# Shaping a minibinder against a tRNA methyltransferase

A glutamate stood out at this site: a negative charge on the same face of a target helix as a largely nonpolar strip of glycine, valine, threonine and leucine. The target was tRNA (guanine(46)-N(7))-methyltransferase from Gammaproteobacteria, and its partner was a 63-residue minibinder. All structures and binding effects here came from calculation, with none measured in the laboratory.

Target sequence: MQSSSRQVQSSQRGVHPGLPALLRRHQRQPWQKPPQSVDQPALNTLDAALETHRGSVVLDSFCGTGHSTAILCGRYPDALVIGVDKSSHRLDRHPELPENGLLLQAHCEAVWRHLRERRTRLLAHTILYPNPWPKPGHLGRRIHGHPAFTELLALGGHLELRSNWRLYVEEFGVALTLLGHPSRVAISSTEGAALTLFEEKYRKSGHELWSLSADLVSSQDEAVV

Starting binder: DILYEMLRENKKELKKYKKNGDIDSLVDLAIKILIEAVEEAREQGVIPPIYKFPKYVKKVLKE

Here is the predicted structure of the unmutated complex.
Amino acid sequence: MQSSSRQVQSSQRGVHPGLPALLRRHQRQPWQKPPQSVDQPALNTLDAALETHRGSVVLDSFCGTGHSTAILCGRYPDALVIGVDKSSHRLDRHPELPENGLLLQAHCEAVWRHLRERRTRLLAHTILYPNPWPKPGHLGRRIHGHPAFTELLALGGHLELRSNWRLYVEEFGVALTLLGHPSRVAISSTEGAALTLFEEKYRKSGHELWSLSADLVSSQDEAVV
Amino acid sequence: DILYEMLRENKKELKKYKKNGDIDSLVDLAIKILIEAVEEAREQGVIPPIYKFPKYVKKVLKE
């Protein structure tokens, strides 16, 4: 196993120095990209599910194959559990979902904004092993550097992020802090069932997995930026 | 807590900016200290338990 191809490789050695200025810019210039037609079928499906569901909502953003979405359905049996991924190839490999599960092929950012516009509050939100975008020039492609990040935060709920790149998790935690959201960062436990097939394989490699958690519903400090 | 200790080490400068009403410098210093604390924790092999500004920093920034 070549460490560079499986561990995240980056010339960035600490939190990106441009992160505060980028977050300030997004605070002043909200994300206003028009809805894309490619997302509309998924958003219509989402609306139909929300019209018939009366309980809590759980979101699994960048759900990949939906393996984690299926597990989350068992953990939240009374919730509508929604997995979102843009890749039909990954979603085509999904497990059978319980009746409370729903998979959407869409851009996560479009789903976040749509849910915010509907005033839907989440019970829980998982983001498991998102694309790390490790080049310094790609800060704006990272979830916490994207202009739609504030749409994600507005959904509330218990947020859990997992990554195999410590710097990604720390940078995400700094972004949350600057936006007034306390968080906790830890090495992920290897006890219990893995939430994703990636996590299952990565645990066997002996490399560290990192987690961040934040309660976006119960506490929010004033934003610094 | 590394962040708390580093904020205490810079307390004189933070108080100076607050006294002078220089909110931009106060914010910039608080942000710099936060990022340095995360990097220092990594160098020491520790994980800060909570990513959060102390209340007094948040109070100044709020006003």

That glutamate, E170, formed a salt bridge with the starting binder's R42. The binder's second helix laid I31, L34 and V38 along the strip, while a loop and the third helix added I47, I50, Y51 and F53 to the interface. Each design mutated the incumbent, meaning the best binder so far, and was compared with it. Mutations were carried forward only when the prediction improved.

## 1. F53K

F53K made the modelled interaction much weaker. The phenylalanine had rested against target T177, L178 and V224, and with lysine the binder could not be placed reliably. A charged, flexible chain was probably a poor substitute for a ring on this mostly nonpolar patch.

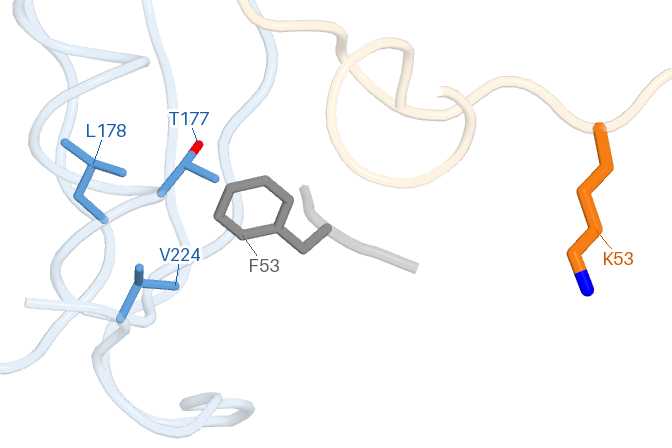
F53K overlaid on the incumbent's pose, with the old side chain gray, the new one orange and target T177, L178 and V224 blue. These views use one predicted model apiece and draw its polar contacts as dashes; the description keeps to bonds found in a majority of the models.

## 2. I50H and Y51E

With I50H and Y51E together, the modelled interaction weakened sharply. I50 had touched target R184, while Y51 had covered target E170, G173 and V185 and made backbone hydrogen bonds to T177 and S183. No dependable pose emerged. Lost nonpolar surface was a plausible cause, although neither mutation could be blamed alone.

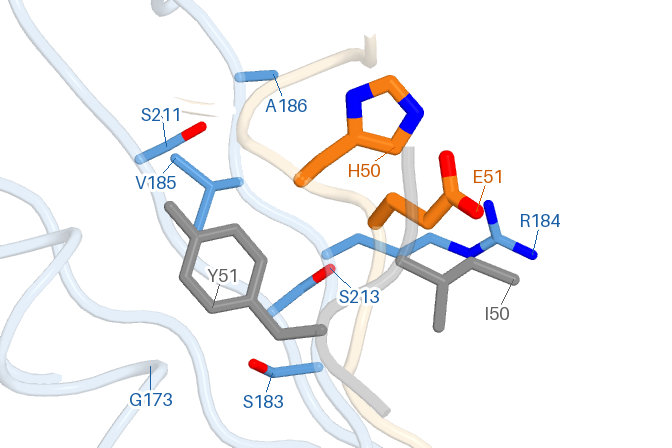
I50H and Y51E overlaid near target G173, S183, R184 and V185.

## 3. F53T

F53T gave a weaker modelled interaction. Threonine kept none of the ring's contacts, probably because it was too short. Elsewhere, binder I50 left target R184, and binder K58 lost its salt bridge to target D221.

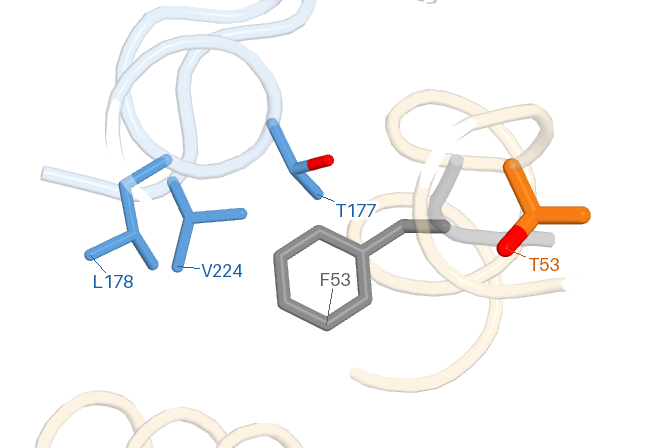
F53T beside target T177, L178 and V224.

## 4. I31R and F53V

Pairing I31R with F53V left the modelled interaction far weaker. I31 had contacted target P20 and shared target L178 and V224 with F53. The new binding geometry was uncertain, but adding a charge while removing a ring may have disrupted that hydrophobic cluster from both helices.

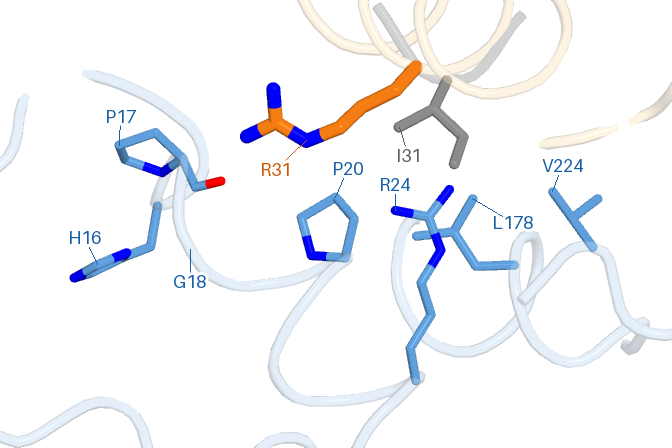
I31R overlaid near target P20, R24, L178 and V224.

## 5. L34V and R42E

The modelled interaction became much weaker with L34V and R42E. L34 had lain against target V174, T177 and L178. R42, besides pairing with target E170, had touched target R166 and hydrogen-bonded to the backbone of R13. No trustworthy pose remained. Glutamate may have repelled E170 and valine may have left a gap, but the effects were not separated.

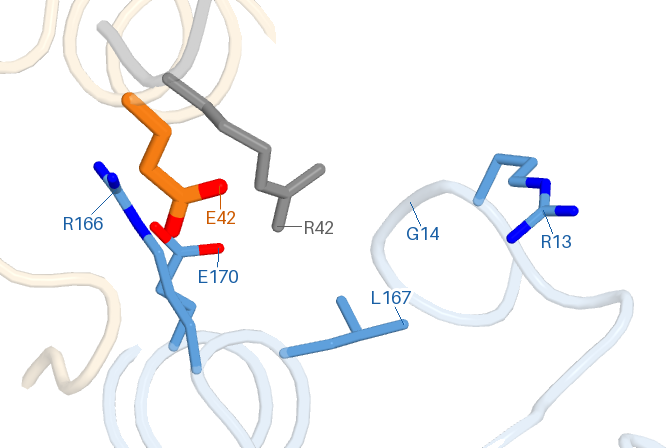
R42E overlaid near target R13, R166 and E170.

## 6. D28E

D28E greatly weakened the modelled interaction. The aspartate, in the second helix, had formed a salt bridge with target R24. Glutamate preserved the charge and added just one methylene group, yet the binder's placement became uncertain. The bridge may have depended on length, though the contacts did not explain so large an effect.

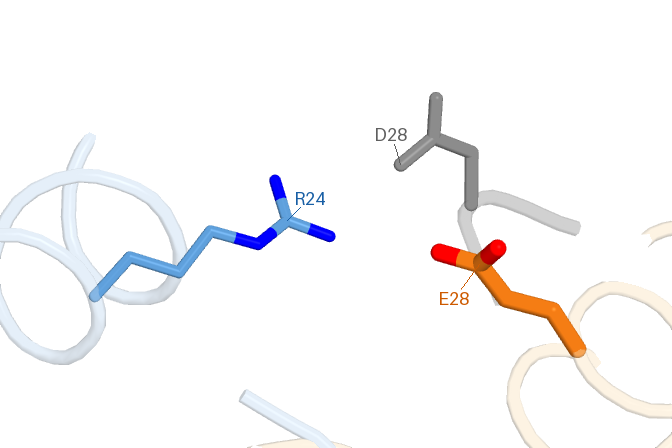
D28E overlaid beside target R24.

## 7. I50T

I50T produced a far weaker modelled interaction. Isoleucine had leaned on target R184, and the threonine design had no well-defined pose. Arginine offers a hydrocarbon stem as well as a charge, and a smaller, more polar neighbour may have covered it poorly.

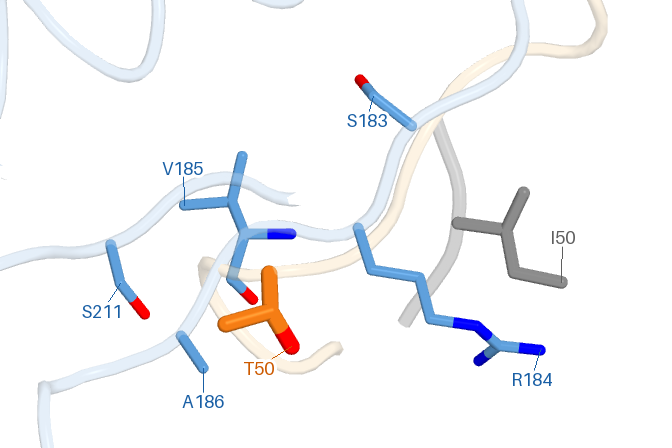
I50T overlaid near target S183, R184 and V185.

## 8. I50E

After I50E, the modelled interaction was much weaker. Glutamate could in principle have paired with target R184, the isoleucine's partner, but no reliable complex was predicted. Together with I50T, this suggested that position 50 needed nonpolar bulk more than a complementary charge.

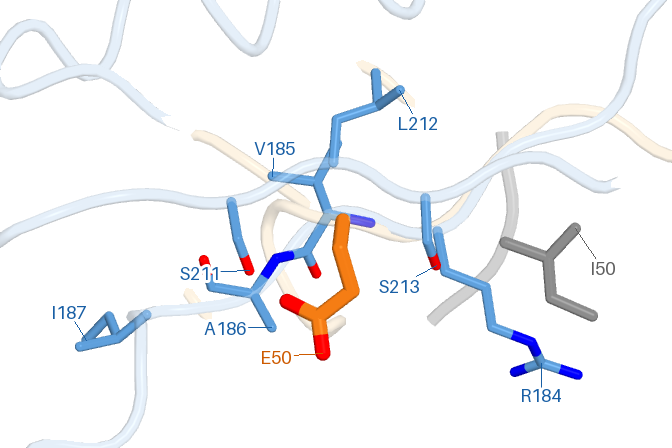
I50E overlaid near target R184, V185 and A186.

## 9. L61I

L61I weakened the modelled interaction. Near the end of the third helix, leucine had reached target V224, whereas isoleucine made no lasting contact. Binder E39, Y51 and K58 also lost their packing against target G14, E170 and D221, respectively. Because these side chains are isomers, branching closer to the backbone was the likely problem.

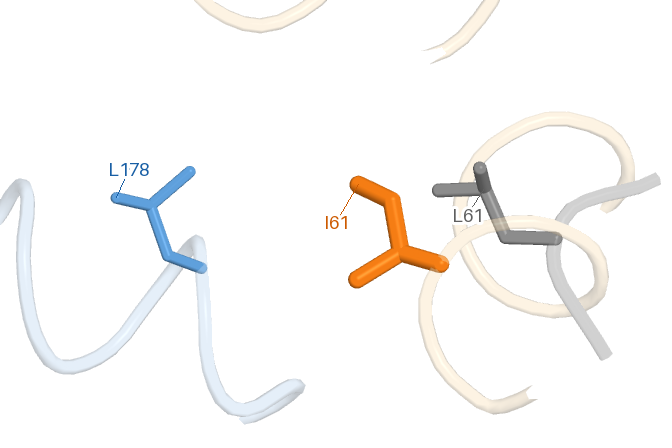
L61I near target L178, with the old binder overlaid on the new pose.

## 10. I50M

I50M made the modelled interaction stronger, and this design became the incumbent. Methionine lay against target R184 just as isoleucine had, so the contacts did not explain the gain. Its longer, unbranched chain may have adapted better to the surface while remaining nonpolar.

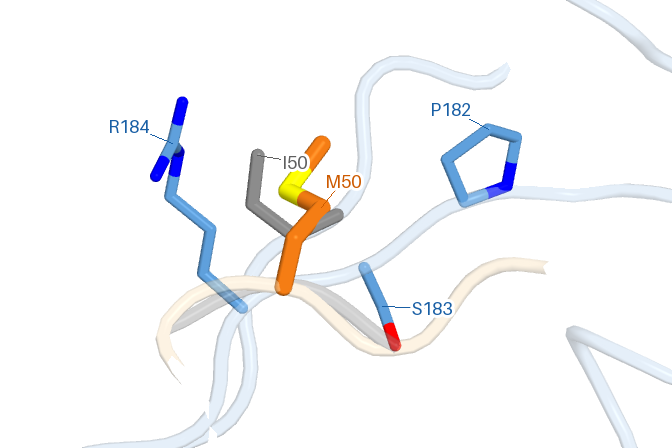
I50M beside target P182, S183 and R184.

## 11. P54N

The modelled interaction grew stronger with P54N, which joined I50M in the incumbent. Proline, in the third helix, had made no persistent contact, whereas asparagine hydrogen-bonded to the backbone of target E222. Binder L34, M50 and V57 also gained packing against target V174, E170 and V225, respectively. Unlike proline, asparagine can donate hydrogen bonds, which probably helped it hold the target's C-terminal tail.

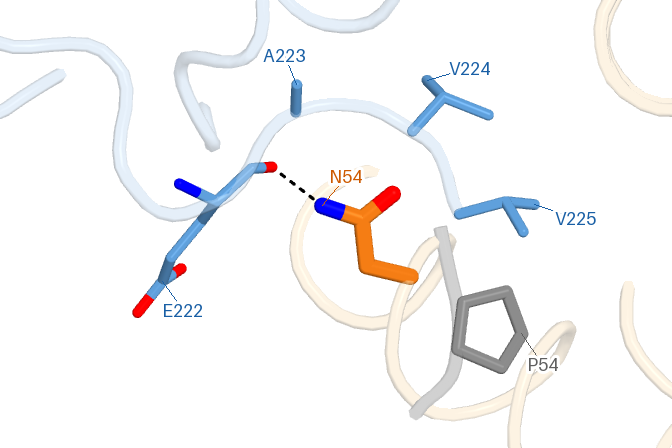
P54N beside target E222, A223, V224 and V225.

## 12. I31T and V46Q

I31T and V46Q together strengthened the modelled interaction, and both were carried forward. T31 still met target P20 and L178 but no longer reached V224, and binder L26 lost contact with target V225. In the loop, Q46 kept valine's backbone hydrogen bond to target R166. With no contact gained, the improvement went unexplained, and neither mutation could take sole credit.

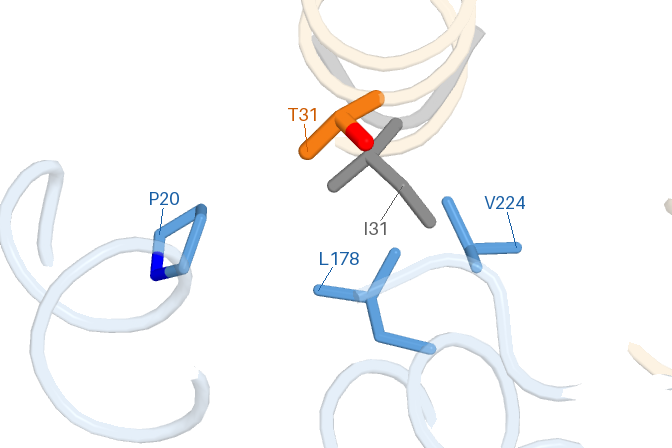
I31T beside target P20, L178 and V224.

## 13. D28L and F53N

Combining D28L with F53N made the modelled interaction far weaker. Leucine could not replace the salt bridge to target R24, and asparagine lacked the ring that had covered target T177 and V224. The binder found no convincing placement. Both positions had been sensitive to single mutations, so either could have contributed.

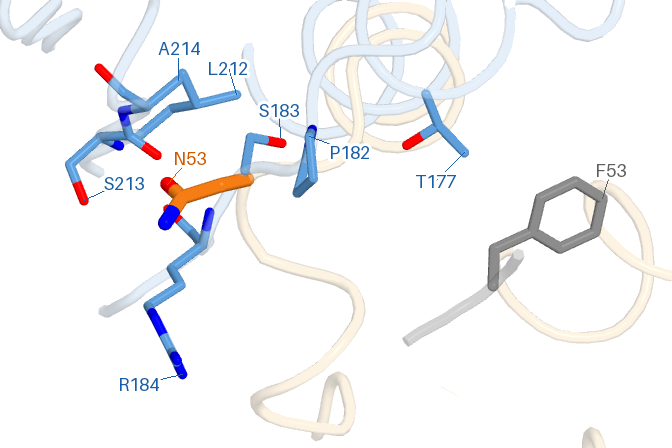
F53N overlaid near target T177, P182, S183 and R184.

## 14. M50S

A much weaker modelled interaction followed M50S. By this stage, methionine sat against target E170, G173 and V174. Serine made no stable contact, and binder R42 lost its hydrogen bond to the backbone of target R13. Glycine leaves room on a helix surface, and methionine probably filled space over G173 that serine could not.

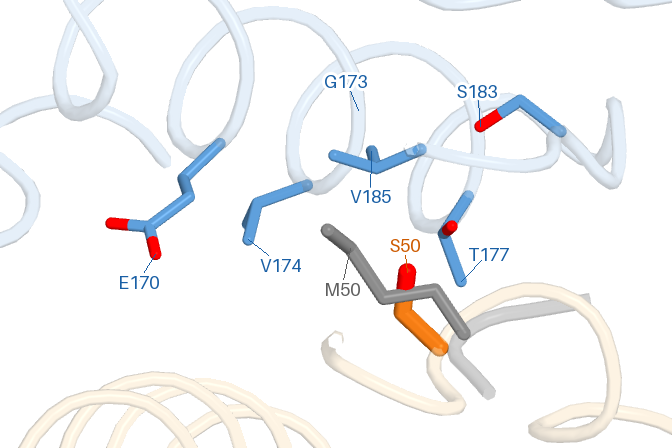
M50S near target E170, G173 and V174.

## 15. Y51D

With Y51D, the modelled interaction became weaker. Aspartate retained the contact with target P182 and the backbone-to-backbone hydrogen bond with S183, but lost tyrosine's packing against R184. The ring apparently suited that arginine better than an opposite charge did, while the surviving backbone bond may have limited the damage.

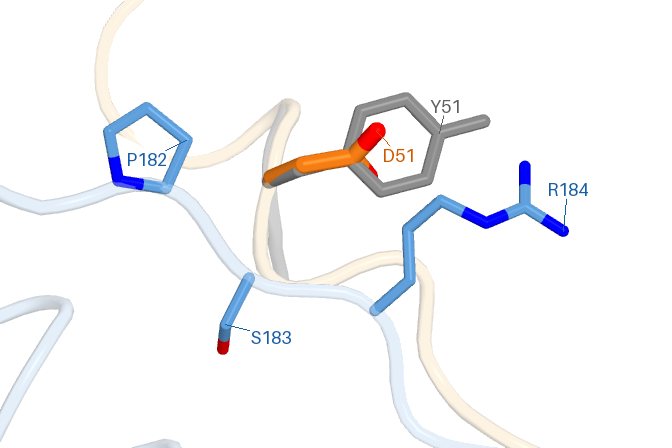
Y51D beside target P182, S183 and R184.

## 16. N54P

N54P, a return to the starting residue, left the modelled interaction much weaker. Proline neither touched target D221 nor bonded to E222 as asparagine had, and the binder shifted. Its M50 moved from target E170, G173 and V174 to S183 and R184, while its Y51 met target E170. This suggested that N54 helped set the position of the third helix.

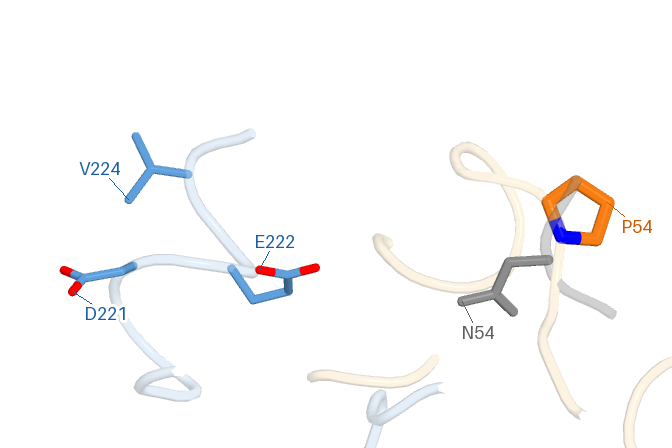
N54P near target D221, E222 and V224.

## 17. M50K

M50K weakened the modelled interaction greatly. Lysine held none of methionine's contacts with target E170, G173 and V174, and binder Y51 came away from target P182 and R184. Lysine is also long and flexible, so its charge was the likely liability, even with E170 nearby.

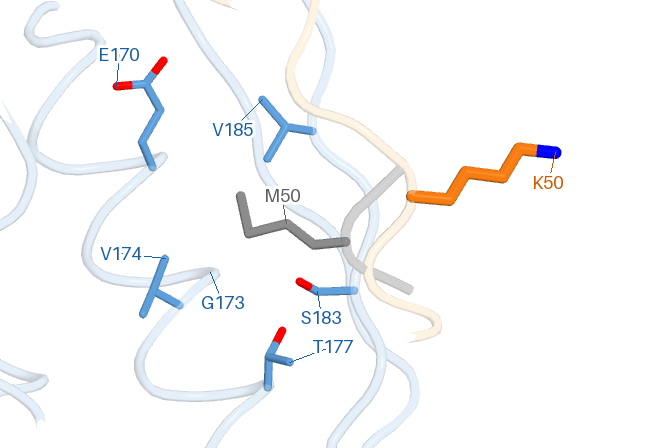
M50K near target E170, G173 and V174.

## What the target wanted from a binder

Design 12 was the best overall. It carried I31T, V46Q, I50M and P54N, and its modelled interaction was far stronger than the starting binder's, with a confidently predicted interface.

Final binder: DILYEMLRENKKELKKYKKNGDIDSLVDLATKILIEAVEEAREQGQIPPMYKFNKYVKKVLKE

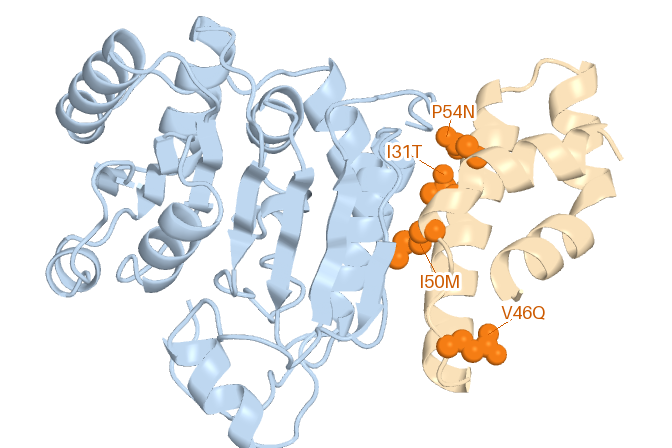
The final complex, with the target pale blue, the binder pale orange and side chains changed from the start as orange spheres.

In the binder's third helix, the predictions favored a flexible nonpolar methionine at 50 over target E170, G173 and V174, and aromatic rings at 51 and 53, against target P182 and R184 and against T177 and V224, respectively. They also favored a hydrogen-bonding asparagine at 54, reaching the backbone of target E222.

In the second helix, they favored keeping aspartate at 28 opposite target R24. The best design also retained R42 opposite target E170 and nonpolar L34 against target V174 and T177, though these two were only mutated together. Threonine at 31 and glutamine at loop position 46 were favored as a pair.

The predictions argued against small polar or charged residues at 50 and 53, acidic residues at 51, and proline at 54. Placing an opposite charge near a charged target residue did not make up for lost packing, and even the conservative mutations D28E and L61I weakened the modelled interaction.